Side-chain edits in a minibinder against the toxin CcdB

The target is the toxin CcdB from Gammaproteobacteria: MKQFDLYVNTDSDSHATYPFFVDVQSNLLDGLNSRVVIPIASAQDAKAFPKNLCPLVEIGGWKYALLTHQITTVSVSFLTQKEGSLLLNRTDIISALDFLLTGI

The starting minibinder was: SAEERRKRENAEEVTRNLVLLGLAILLQTQPKDPKKATDEIIDFYAEVGRKHVLEEDFEAIKKEAKERLAAGYENKKKNVAAVEGN

Here is the predicted structure of the unmutated complex.
Amino acid sequence: MKQFDLYVNTDSDSHATYPFFVDVQSNLLDGLNSRVVIPIASAQDAKAFPKNLCPLVEIGGWKYALLTHQITTVSVSFLTQKEGSLLLNRTDIISALDFLLTGI
Amino acid sequence: SAEERRKRENAEEVTRNLVLLGLAILLQTQPKDPKKATDEIIDFYAEVGRKHVLEEDFEAIKKEAKERLAAGYENKKKNVAAVEGN
């Protein structure tokens, strides 16, 4: 698993609200049983959030938003269905993380 | 050496990512004493990145990560409240 890999949320209780997670953990912290992830919601559900904090991405032809302010950790055992990668969105994701940490 | 240069260059990335990991944990656990929790989290998880940085840089990396995490957690509480209050 690599930073910016995209995963299907396989938890039946939360899948409708958060269909995906993106892995944002650096490979330099590679000895953990957990990954730092950002949950991803439909663009419609995230419409009220600032675009710099919650950047839009396209997955399978549909628009979604990263809920960067809901950053969390999950067990690596949770990340079983890789859907692709958000590496092309790296700049927007890093900018959102920097905004989260500094408010700028 | 090339290896020493690479480890020197890794210091900022390890620092930044310890801060992100710590922030995720603090937001998830919502501790009563965030400053104490920050110190404990960074002390524990910095060992994971130790092999990627110069030994002489390690204590400075931890100190910087603790400072950034404490500041970032304070900012996040303000920013999240503003976003979710809409």

All structures and outcomes here were predicted by computer and judged at the interface, with nothing measured experimentally.

Design 1 made the edit L27W in the binder's first helix, where leucine only grazed target H69 and I71. The model rated it far less likely to bind than the start. No reliable complex emerged, perhaps because tryptophan needed more room than the site offered.

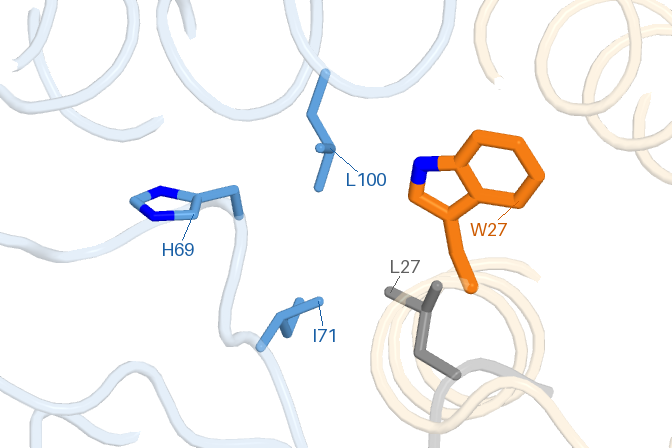
Binder edit L27W is shown with the old side chain gray, the new one orange, and target H69, I71 and L100 blue. Only one of the repeated predictions is pictured each time, with dashes for its possible hydrogen bonds; only those that persist from model to model count as bonds in the text.

Design 2 returned to the start with E13K and L27R. Binder E13 had hydrogen-bonded to target S26 and rested against target L28, while binder L27 made only glancing contact. Predicted binding became far less likely, with no dependable placement. The lost glutamate or either new positive charge could have been responsible.

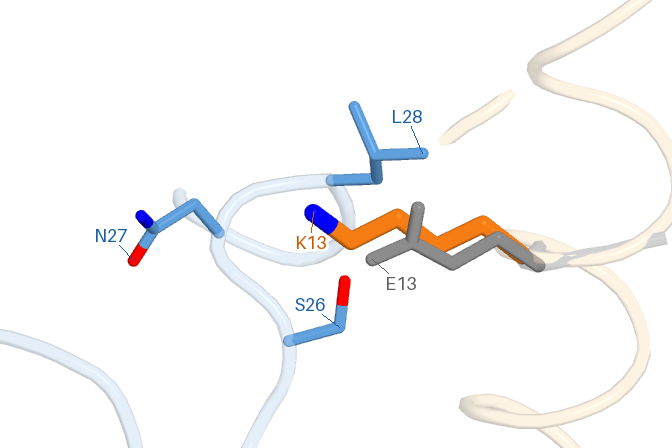
E13K is shown beside target S26, N27 and L28.

Design 3 combined Q28A in the first helix with V48E in the second. The glutamine had hydrogen-bonded to target T72 and T73, and the valine had touched target L29 and L32. By the model, this pair was less likely to bind than the start. Glutamate kept the valine's contacts and bonded to the backbone of target G31, but alanine held no lasting contact. Losing the threonine bonds, or putting charge beside leucines, probably outweighed the gains.

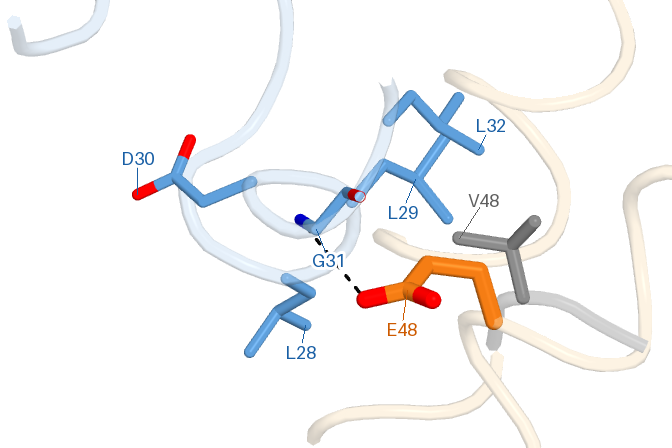
V48E is shown with the target loop from L28 to L32.

Design 4 tried H52P, replacing a second-helix histidine that lay against target L28. It came out far less likely to bind than the start, and the model could not place it reliably. Proline lacks the backbone hydrogen a helix needs, so it may have distorted this segment.

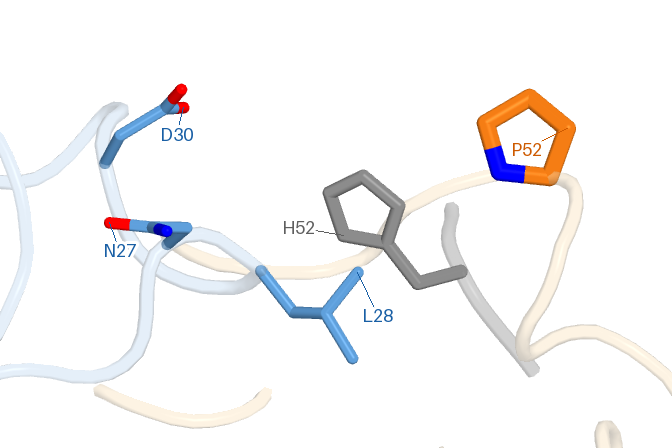
H52P appears near target N27, L28 and D30.

Design 5 introduced A24E at a first-helix alanine nestled against target I71 and T72. The modelled chance of binding fell far below that of the start. No convincing complex formed, plausibly because a longer, charged side chain was forced into a tight, largely nonpolar site.

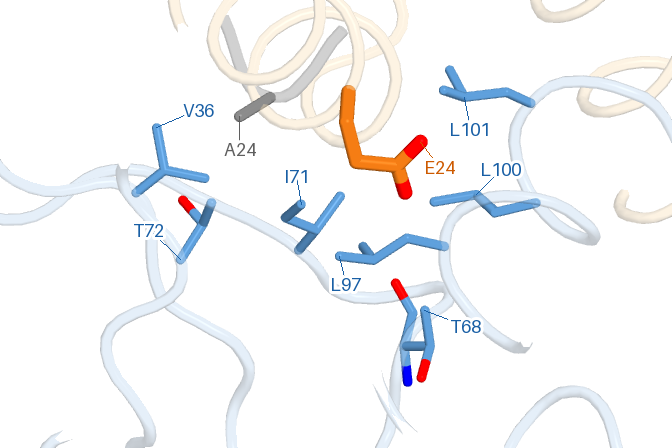
A24E is shown among target V36, I71, T72 and L97.

Design 6 paired R16K with L20P in the first helix. The arginine had formed a salt bridge with target D98, and the leucine had contacted target L97 and L101. The model found binding far less likely than for the start and gave no trustworthy arrangement. Since lysine keeps the positive charge, the mid-helix proline was the stronger suspect, though neither edit was tested alone.

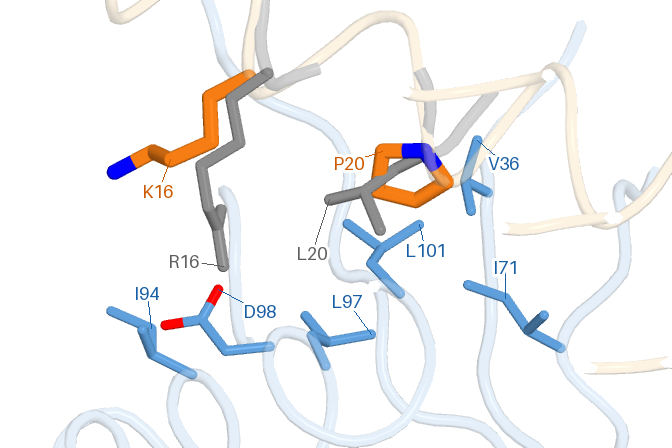
R16K and L20P are shown with target L97, D98 and L101.

Design 7 carried A24Q, facing target I71 and T72, and K76W, at a third-helix lysine touching target H69 and L100. It was less likely to bind than the start, according to the model. The new glutamine hydrogen-bonded to target T73 while binder Q28 lost its bonds there, suggesting that one had displaced the other. Tryptophan kept target L100 but lost H69, which may also have mattered.

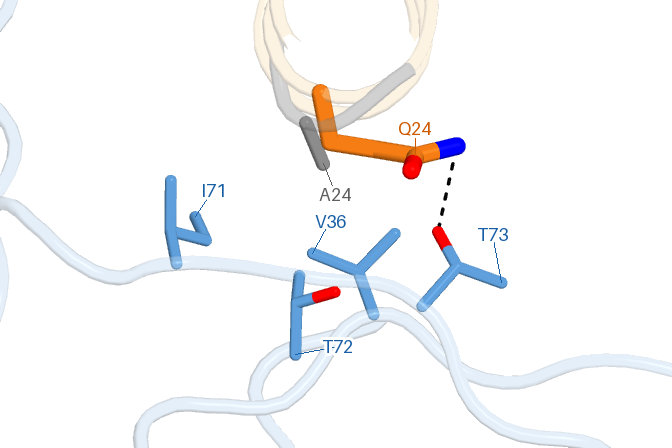
A24Q appears beside target V36, I71, T72 and T73.

Design 8 made V19F and G49L. The first-helix valine had contacted target L101, and the second-helix glycine had skimmed target L28 and L29. Binding was predicted to be far less likely, so the start remained the best design so far. There was no credible complex to inspect, but either larger side chain could have crowded the interface or the binder's own helices.

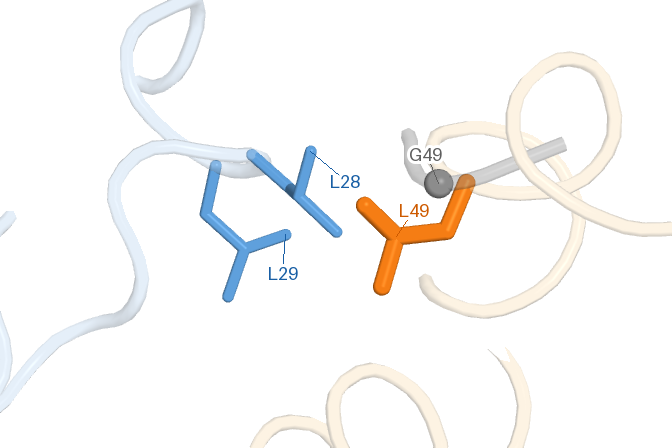
G49L is shown next to target L28 and L29.

Design 9 made the single edit N17G, where a first-helix asparagine had pressed against target S26 and L29. The model judged it far more likely to bind, and it became the best design so far. Glycine only brushed those same residues. Although glycine usually destabilizes a helix, the asparagine had probably been an obstacle, and removing it may have let the helix sit more comfortably against the target loop.

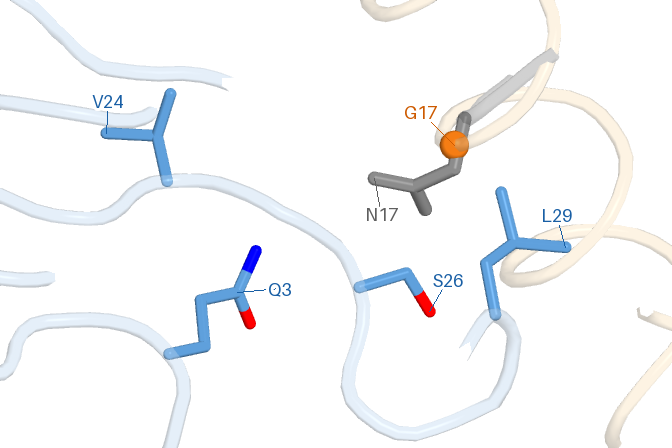
N17G is shown with target Q3, V24, S26 and L29.

Design 10 added L18W and G49I to design 9. The first-helix leucine had touched target L29, with the glycine just reaching target L28 and L29. This made binding far less likely in the model, leaving no reliable placement. Extra bulk at either position may have blocked a close approach to the loop.

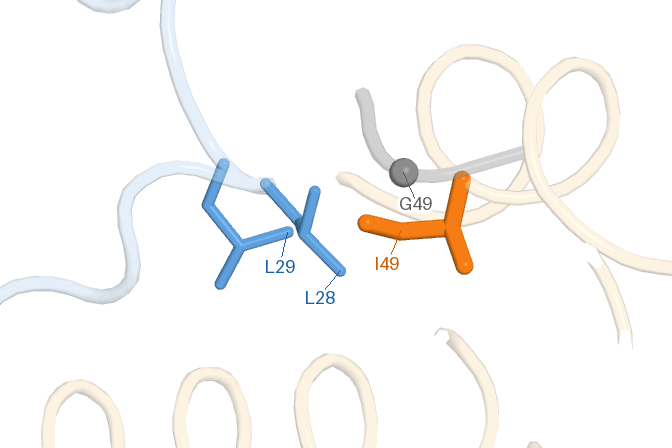
G49I appears alongside target L28 and L29.

Design 11 tried L21K at a first-helix leucine that leaned on target V36. Compared with design 9, it was predicted to be far less likely to bind. The model settled on no clear complex, consistent with the cost of burying a charge against a hydrophobic surface.

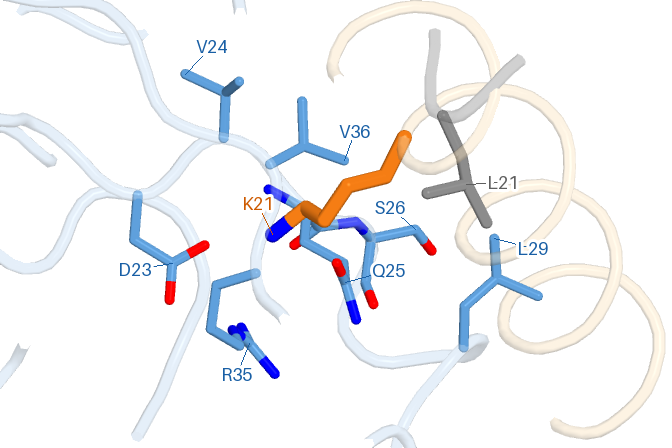
L21K is shown near target Q25, L29, R35 and V36.

Design 12 used L18F and G49F, replacing the leucine on target L29 and the glycine near target L28 and L29. The predicted likelihood of binding dropped far below that of design 9, with no dependable complex. Crowding was again plausible, but every enlargement of binder G49 had come with another edit, so its share of the blame stayed uncertain.

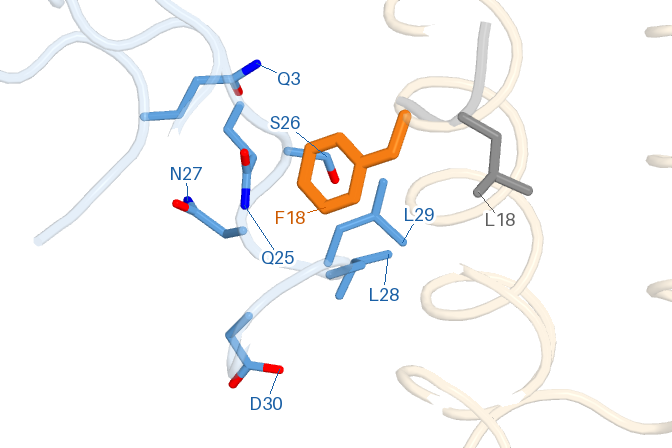
L18F is shown with the target loop from Q25 to D30.

Design 13 brought together V14L in the first helix and N79I in the third. The valine had touched target L28, and the asparagine had hydrogen-bonded to the backbone of target F99 and L100. The model rated it more likely to bind than design 9, and both edits were carried forward. Leucine reached target L28 and L29, while isoleucine lay against target L53, F99 and L100. Broader hydrophobic contact apparently repaid the lost hydrogen bonds, although neither edit could be credited alone.

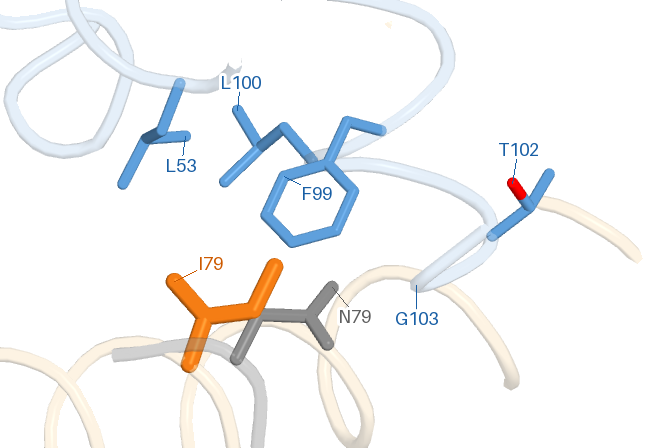
N79I appears among target L53, F99, L100 and T102.

Design 14 made L20F and L21M, whose leucines had contacted target L97 and L101, and target V36, respectively. By the model it was about as likely to bind as design 13, which was retained. Phenylalanine kept the same partners, and methionine added target Q25, L29 and L32. These positions seemed to tolerate other hydrophobic residues without profiting from the extra contact.

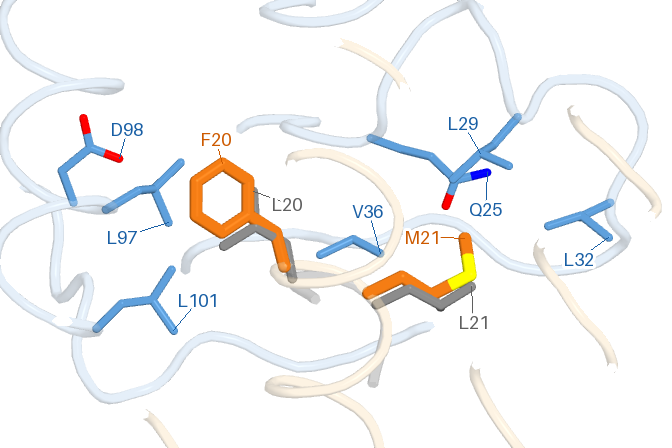
L20F and L21M are shown with target L29, V36, L97 and L101.

Design 15 combined N10W, at a first-helix asparagine on target L28, with G72L, at a third-helix glycine lightly touching target L100 and L101. Modelled binding was less likely than for design 13. Tryptophan stayed on target L28 and leucine met target L101, but binder I79 lost target L100. The added bulk may have shifted the third helix.

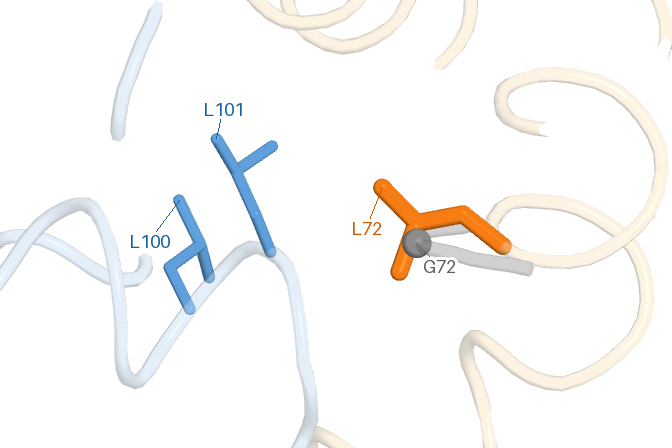
G72L is shown beside target L100 and L101.

Design 16 applied L20V and L27A to design 13. The first leucine had rested on target L97 and L101, and the second had grazed target H69 and I71. Binding became more likely in the model, making this the best design so far. Both new side chains made only faint contact, and binder Q28 lost its bond to target T72. However, binder L21, L23 and A24 gained contacts with target L29, L101 and V36, respectively. Trimming one or both leucines probably let their neighbors settle closer.

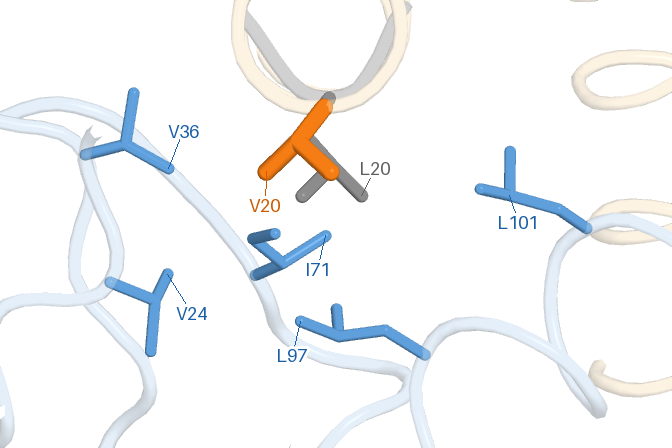
L20V appears with target V24, V36, I71, L97 and L101.

Design 17 tried A71E at a third-helix alanine that scarcely reached target L101. The predicted chance of binding was essentially unchanged, and the edit was dropped. Glutamate remained just as peripheral, presumably leaving its charge in solvent.

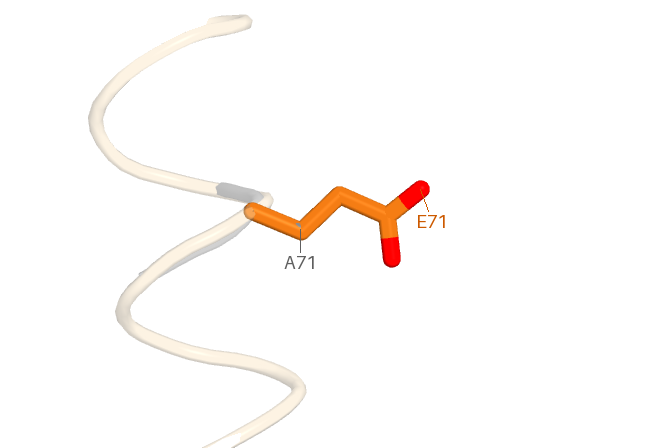
A71E is shown with no target residue close enough to be drawn.

Design 18 made K76T, where lysine had touched target L100. The model found it about as likely to bind as design 16, so it was not kept. Threonine preserved that contact and bonded to the same residue's backbone, and binder Q28 regained its bond to target T72. The contacts did not explain why these additions brought no benefit.

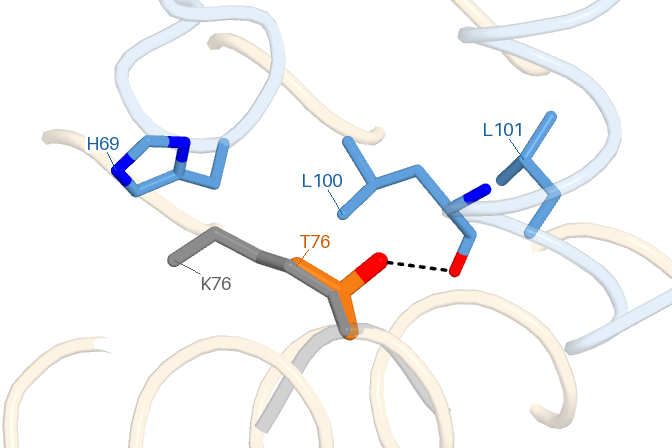
K76T is shown near target H69, L100 and L101.

The best overall was design 16, carrying V14L, N17G, L20V, L27A and N79I, and by the model it was far more likely to bind than the start. Its sequence was: SAEERRKRENAEELTRGLVVLGLAILAQTQPKDPKKATDEIIDFYAEVGRKHVLEEDFEAIKKEAKERLAAGYENKKKIVAAVEGN

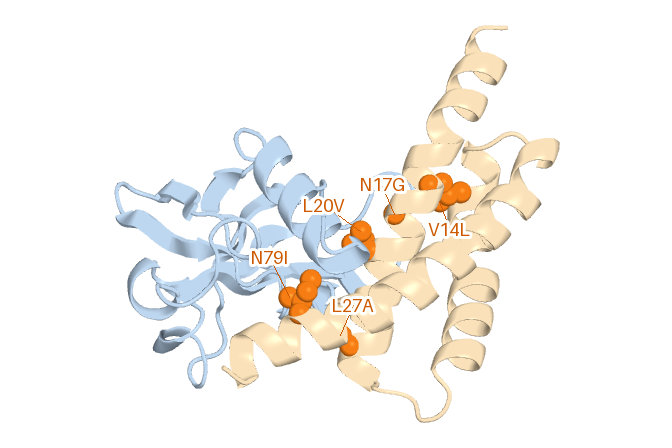
The final complex is shown with the target pale blue, the binder pale orange, and side chains that differ from the start as orange spheres.

The predictions favored hydrophobic coverage of the target's leucine-rich surfaces. Binder L14, L18, L21, Y45 and V48 covered the target loop bearing L28, L29 and L32, helped by binder N10 and H52. Binder V19, L23 and I79 covered target F99 through L101. Polar anchors joined binder E13 to target S26, binder R16 to target D98, binder Q28 to target T73, and binder N75 to the backbone of target F99 and L100.

The predictions also favored small residues along the first helix: glycine at binder position 17, the clearest single gain, alanine at 24, and valine at 20 together with alanine at 27. They disfavored charge at binder positions 21 and 24, proline in the contacting helices, large residues at 27, and combinations that added bulk at 49 along with 18 or 19.